Biochemist: How does a nanobody grip a site where aromatic and aliphatic side chains lie among amides, carboxylates and exposed backbone? That is the problem posed by a patch of helix, strand and loop on the ribosomal processing cysteine protease Prp from Erysipelotrichia.

The target sequence is MIKVTCEVKNSQIASLEIKGHAQSAEPGQDLVCSAVSAVTFGGLNALRNTQQNLNVEVQEGYVLITRSGEVESADEVVLTTILTQLETIARDYPKYVKILQKGKLKQ

The starting nanobody is EVQLVESGGGVVQPGGSLRLSCVASRITFSLAFMAWYRQTPGNQRDWLATILRGGNAFYADSVKGRFTVSRDNAKNTVYLQMNSLRPEDTALYYCRDIGTRYWGQGTLVTVSS

Structural biologist: Every structure and outcome here is a computed prediction, with nothing measured at the bench. Numbering is sequential along each chain, not by an antibody scheme.

Initially, binder F33 and L52 lie against the helix carrying target F41, L44 and N45. Binder W47, T50 and F58 cover the target strand from V56 to Q59. In CDR3, I98 touches target F41 and V58, and R96 forms a salt bridge with target E60. Each design is compared with the parent sequence, the best so far.

Biochemist: What does R96->W + I98->L do in the binder's CDR3?

Structural biologist: It underperforms in silico. The model cannot place this design reliably, so its contacts are unknown. Tryptophan cannot reproduce the salt bridge to target E60, and its bulk may be awkward, but the leucine's effect cannot be separated out.

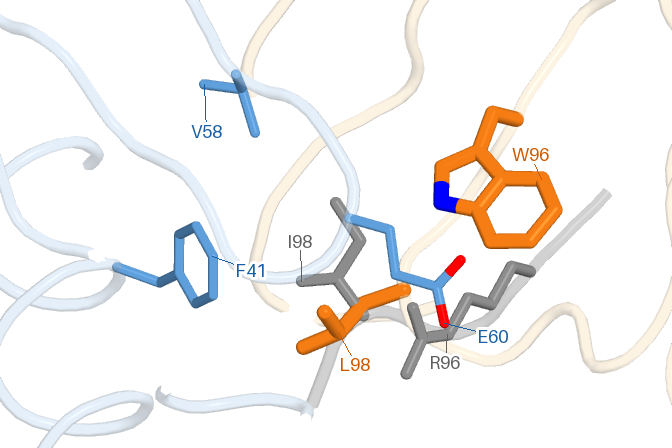
R96->W + I98->L near target F41, V58 and E60, with old side chains gray, new ones orange and target residues blue. In every panel, a dashed line is a polar contact in that particular model; the description keeps to bonds found in a majority of the models.

Biochemist: And F58->L + I98->M + R101->K?

Structural biologist: Predicted affinity is lower. In the parent sequence, F58 of CDR2 rests on target V56, while binder R101 has no stable partner. No dependable pose emerges, perhaps because the nonpolar side chains at binder positions 58 and 98 both change shape.

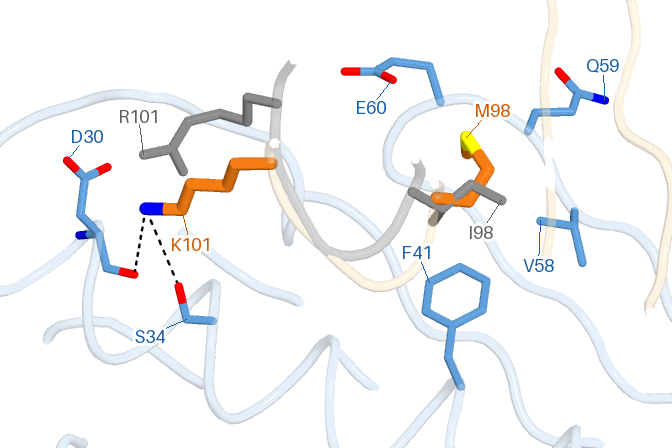
I98->M + R101->K with target D30, S34, F41, V58, Q59 and E60.

Biochemist: What about F33->L + T50->H, in CDR1 and CDR2?

Structural biologist: This is expected to be a weaker binder, and its placement is uncertain. Leucine removes the ring that meets target F41 and N45, while histidine may be too large for threonine's place against target V58.

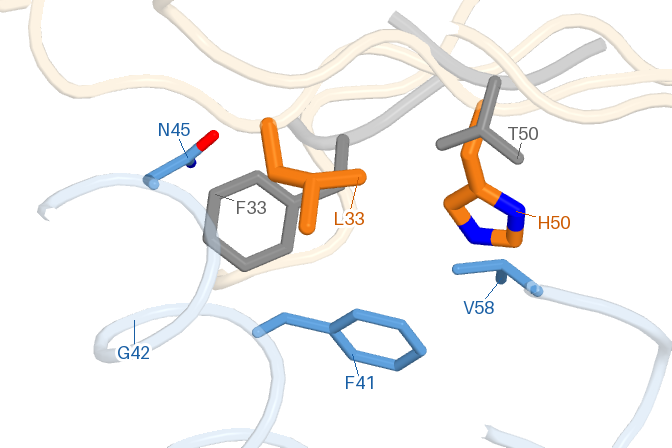
F33->L + T50->H beside target F41, G42, N45 and V58.

Biochemist: How does F33->Y + N56->S fare?

Structural biologist: It underperforms in silico, with no trustworthy pose. Binder N56 in CDR2 normally hydrogen bonds to the backbone of target L47, which serine may be too short to reach. Tyrosine also brings a hydroxyl that needs accommodating near target F41.

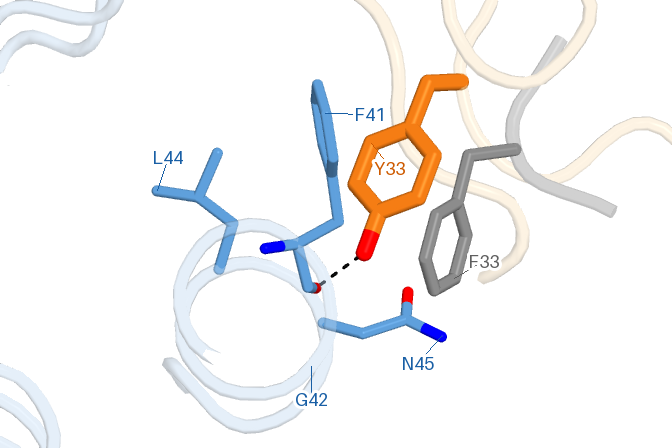
F33->Y beside target F41, G42, L44 and N45.

Biochemist: What comes of L31->K + I98->L + R101->G?

Structural biologist: Predicted affinity is higher, and this becomes the parent sequence. The pose shifts, with binder residue 98 trading target F41 and V58 for Q59 and E60. Binder G101 grazes target E60, and residue 31 still has no steady contact.

Framework Y37 gains a hydrogen bond to target Q59, and binder N56 gains one to the backbone of target L44, although binder F33 and R53 let go of target N45. The new seating may explain the gain, but no single substitution can claim it.

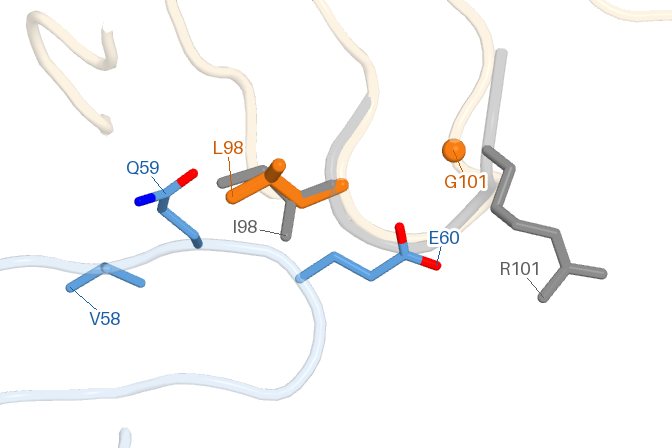
I98->L + R101->G near target V58, Q59 and E60, with the old binder superposed on the new pose.

Biochemist: What about L52->K + N56->K + Y59->G, all in CDR2?

Structural biologist: It is expected to be a much weaker binder, and no pose is reliable. In the parent sequence, L52 covers target F41, L44 and N45, N56 bonds to target backbone, and Y59 meets target Q51. The lysines plausibly bury charge and disrupt those bonds, while glycine may loosen the binder's strand.

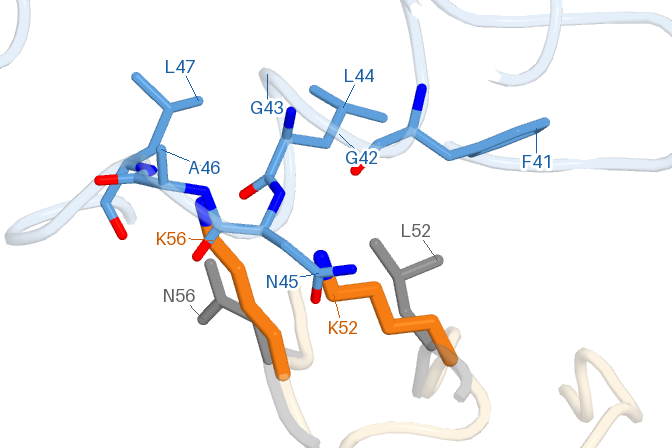
L52->K + N56->K overlaid on the parent pose, beside target residues F41 through L47.

Biochemist: And G54->S + L98->Q?

Structural biologist: Predicted affinity is far lower. Binder G54 in CDR2 only brushes target N45, whereas L98 lies along target Q59 and E60. Glutamine may replace that nonpolar surface poorly, though without a credible new pose this is conjecture.

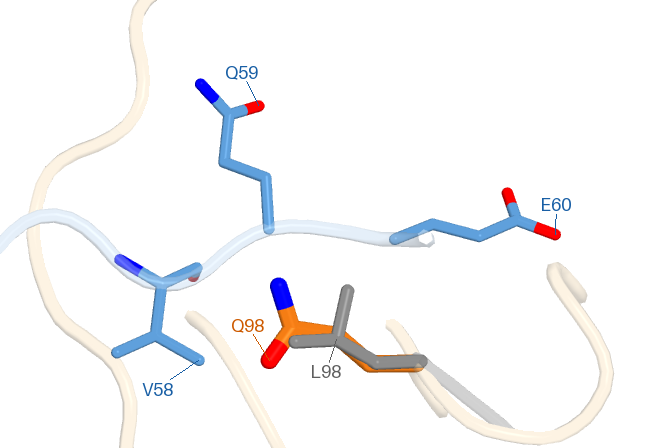
L98->Q overlaid on the parent pose, near target V58, Q59 and E60.

Biochemist: How does G54->L + G99->T compare?

Structural biologist: It outperforms the parent sequence in silico, and both substitutions carry forward. Neither new side chain holds a steady target contact, and binder L52 loses its contact with target L44. The contacts do not explain this gain.

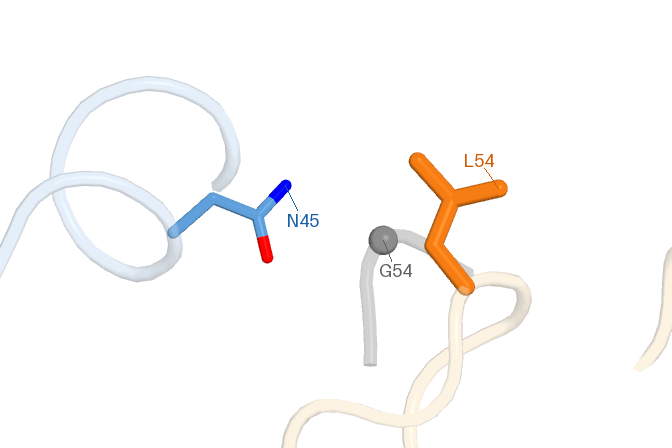
G54->L shown with target N45.

Biochemist: What happens with F33->V + T50->A?

Structural biologist: The design underperforms badly in silico and adopts a different pose. Valine touches target F41, as phenylalanine does, plus N45. Alanine, however, loses both the packing against target V58 and the hydrogen bond to its backbone, suggesting that threonine helps hold the binder in register.

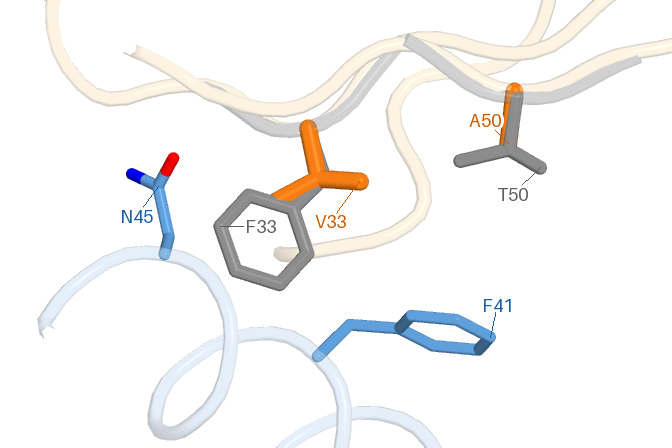
F33->V + T50->A near target F41 and N45, with the old binder superposed on the new pose.

Biochemist: And T50->W + L98->K?

Structural biologist: A far weaker binder is expected, with no settled placement. Tryptophan probably overfills threonine's space at target V58. Lysine could in principle pair with target E60, which the leucine touches, but nothing shows that it does.

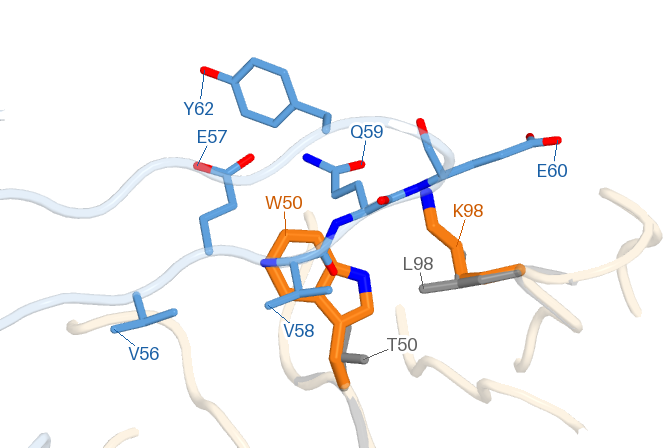
T50->W + L98->K overlaid on the parent pose, with target V56 through E60 and Y62.

Biochemist: What does F58->V + R96->K give?

Structural biologist: Much lower predicted affinity, and an unresolved pose. The ring of binder F58 now spans target L44, T50, V56 and V58, a surface that valine is unlikely to cover. Lysine retains the charge facing target E60 but alters its geometry.

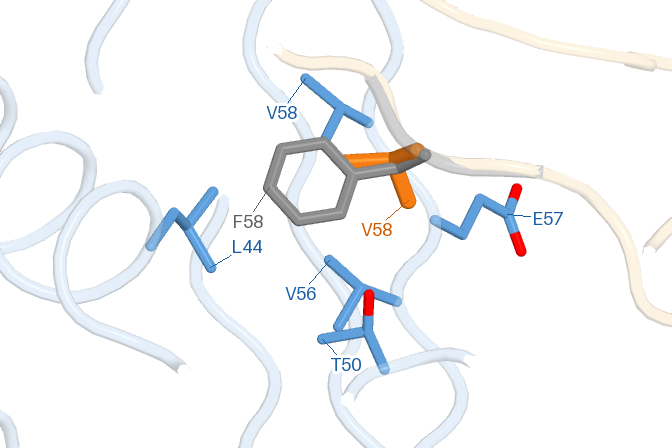
F58->V overlaid on the parent pose, among target L44, T50, V56, E57 and V58.

Biochemist: How about F33->I + R96->Q?

Structural biologist: This is expected to be a stronger binder, and it becomes the parent sequence. Isoleucine keeps the contact with target F41, and glutamine replaces the salt bridge to target E60 with a hydrogen bond. Binder L52 gains packing against target L44 and N45, and binder L54 reaches N45 too. The pair may let CDR2 settle closer to the helix.

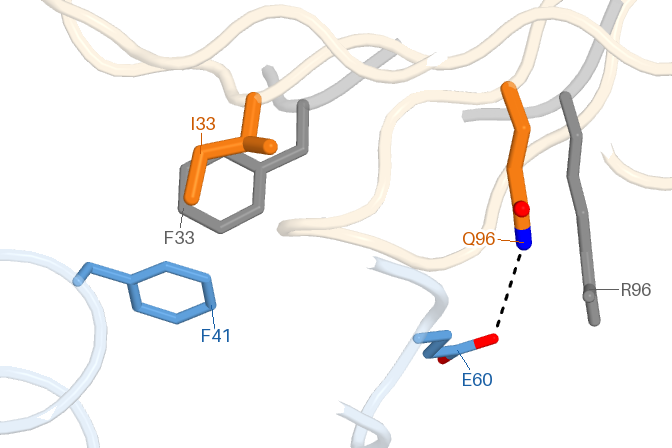
F33->I + R96->Q with target F41 and E60.

Biochemist: What about L54->M + A57->M + F58->V?

Structural biologist: In silico it underperforms severely, and the model cannot position it with confidence. Binder L54 normally meets target N45, and A57 skims target T50. Losing the broad contact of binder F58 is again a suspect, though either methionine could contribute.

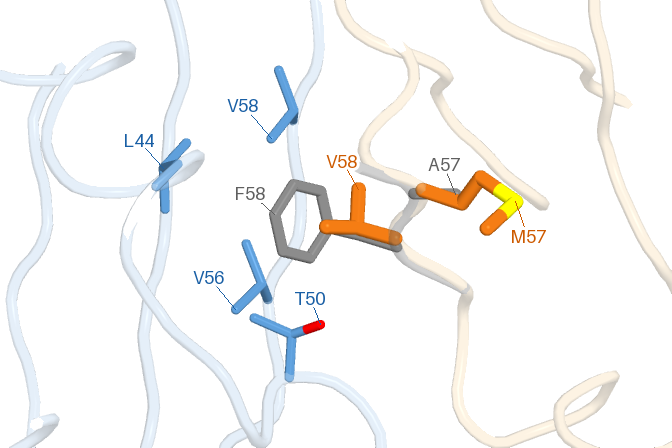
A57->M + F58->V near target L44, T50, V56 and V58.

Biochemist: And L52->D + Y59->N?

Structural biologist: Predicted affinity is much lower, with no reliable pose. Binder Y59 only lightly touches target Q51 and V56, so aspartate seems the likelier cause. Replacing leucine against target F41, L44 and N45 would strip water from a carboxylate with no countercharge among those residues.

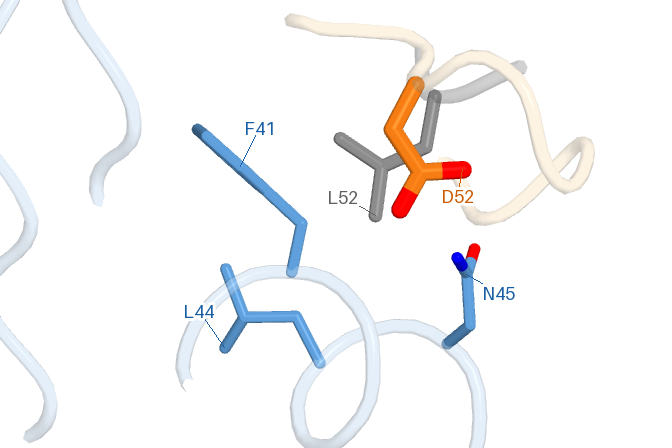
L52->D overlaid on the parent pose, beside target F41, L44 and N45.

Biochemist: Where does I33->Y + G101->R land?

Structural biologist: It is expected to be a weaker binder. Tyrosine still meets target F41, and arginine turns a glancing contact with target E60 into a salt bridge, also bonding to the backbone of target A22. These added contacts do not explain the decline, though desolvating polar groups may cost more than they return.

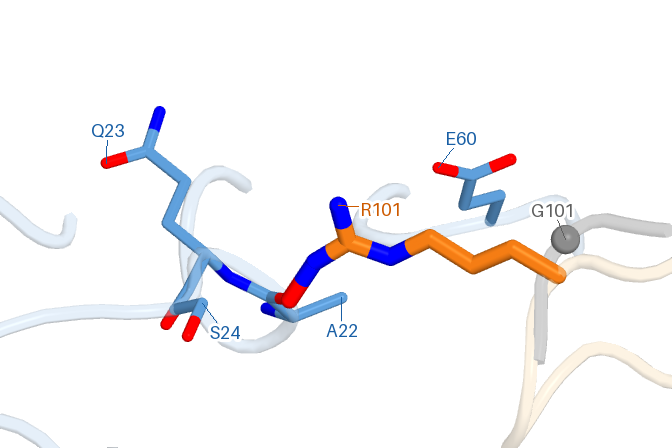
G101->R with target A22, Q23, S24 and E60.

Biochemist: What does L54->G + Q96->R do, restoring two starting residues?

Structural biologist: It underperforms in silico by a wide margin. The salt bridge to target E60 returns and binder W47 gains packing against target V58, but glycine scarcely reaches target N45. Leucine's contact or its influence on loop shape may matter, or glutamine may simply fit better than arginine.

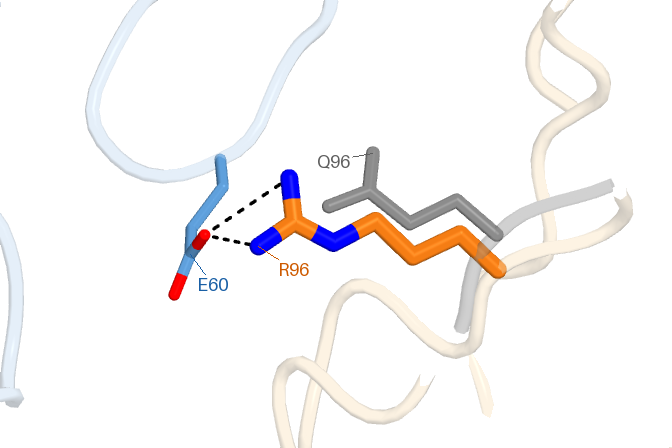
Q96->R beside target E60.

Biochemist: How does T50->K + L54->M fare?

Structural biologist: Predicted affinity is far lower, and the new contacts are uncertain. Methionine might preserve leucine's contact with target N45, but a long, charged lysine seems ill suited to threonine's close hydrogen bond with the backbone of target V58.

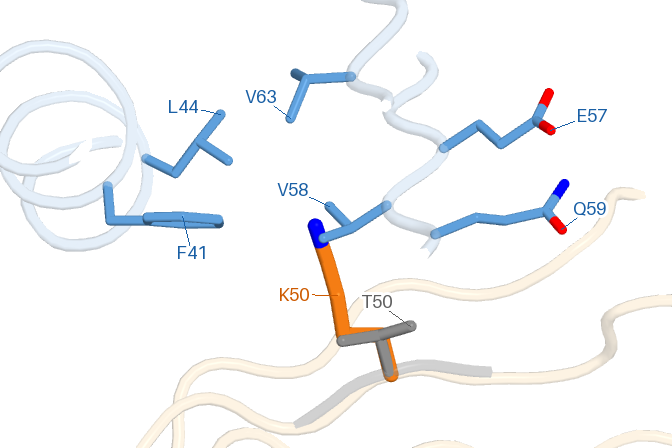
T50->K overlaid on the parent pose, with target F41, L44, E57, V58, Q59 and V63.

Biochemist: And F58->V + Y59->L?

Structural biologist: This is expected to be a much weaker binder, again without a convincing pose. The tyrosine's contacts are marginal, whereas the phenylalanine bridges target helix, loop and strand. Every design containing F58->V fares far worse, which implicates the ring, although the substitution never appears alone.

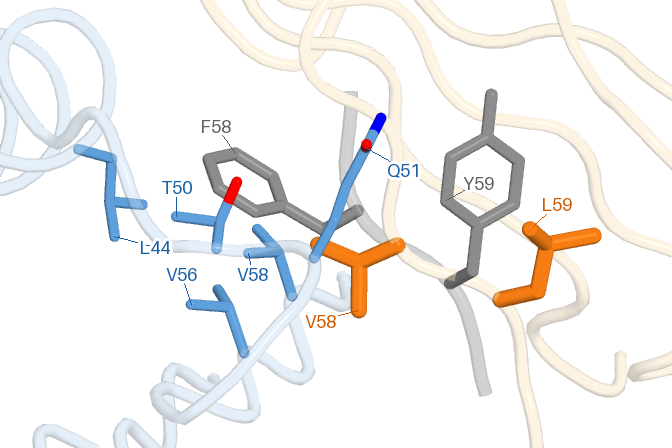
F58->V + Y59->L near target L44, T50, Q51, V56 and V58.

Biochemist: What about A57->Q + L98->T?

Structural biologist: It underperforms in silico. Glutamine, like alanine, hardly touches target T50. Threonine keeps leucine's contact with target E60 but loses V58 and Q59, while binder L52 loses target L44 and N45, and binder L54 loses N45. A smaller side chain in CDR3 may thus loosen the fit in CDR2.

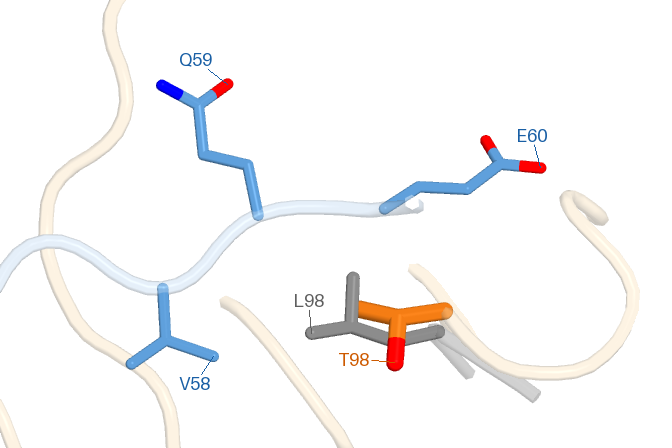
L98->T beside target V58, Q59 and E60.

Biochemist: Which design is best overall?

Structural biologist: The one carrying L31->K + F33->I + G54->L + R96->Q + I98->L + G99->T + R101->G. Its predicted affinity is far higher than the starting nanobody's, and its interface is modelled with confidence.

Its sequence is EVQLVESGGGVVQPGGSLRLSCVASRITFSKAIMAWYRQTPGNQRDWLATILRLGNAFYADSVKGRFTVSRDNAKNTVYLQMNSLRPEDTALYYCQDLTTGYWGQGTLVTVSS

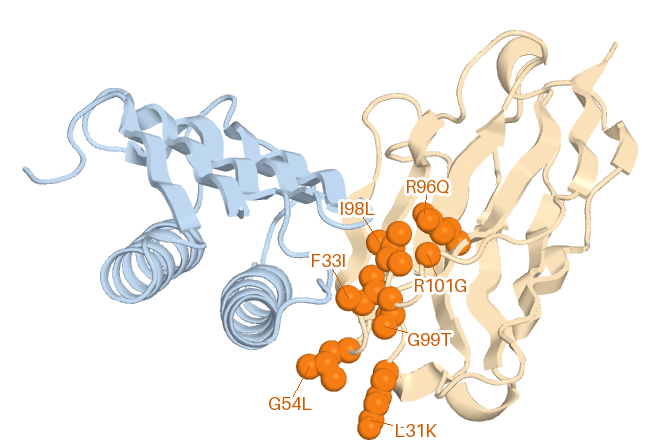
The whole final complex, with the target pale blue, the binder pale orange and side chains that differ from the start as orange spheres.

Biochemist: So what does this target want from a binder?

Structural biologist: The predictions favor nonpolar packing held in register by hydrogen bonds to target backbone. On the helix, they favor aliphatic binder residues: I33 against target F41, L52 across F41, L44 and N45, and L54 beside N45. The binder's aromatic F58 covers target L44, T50, V56 and V58, and its L98 lies along target V58 to E60.

For polar contacts, binder W47 and the compact T50 bond to the backbone of target V58, N56 to that of target L44 and L47, and Y37 to target Q59. A neutral glutamine at binder position 96 suffices for target E60.

Because the substitutions come in groups, individual effects remain inferences. Still, the predictions disfavor charge at binder positions 52 and 56, replacing threonine at 50, shrinking the ring at 58, tyrosine at 33 and polar side chains at 98. They also give no reason to pursue a salt bridge to target E60 for its own sake.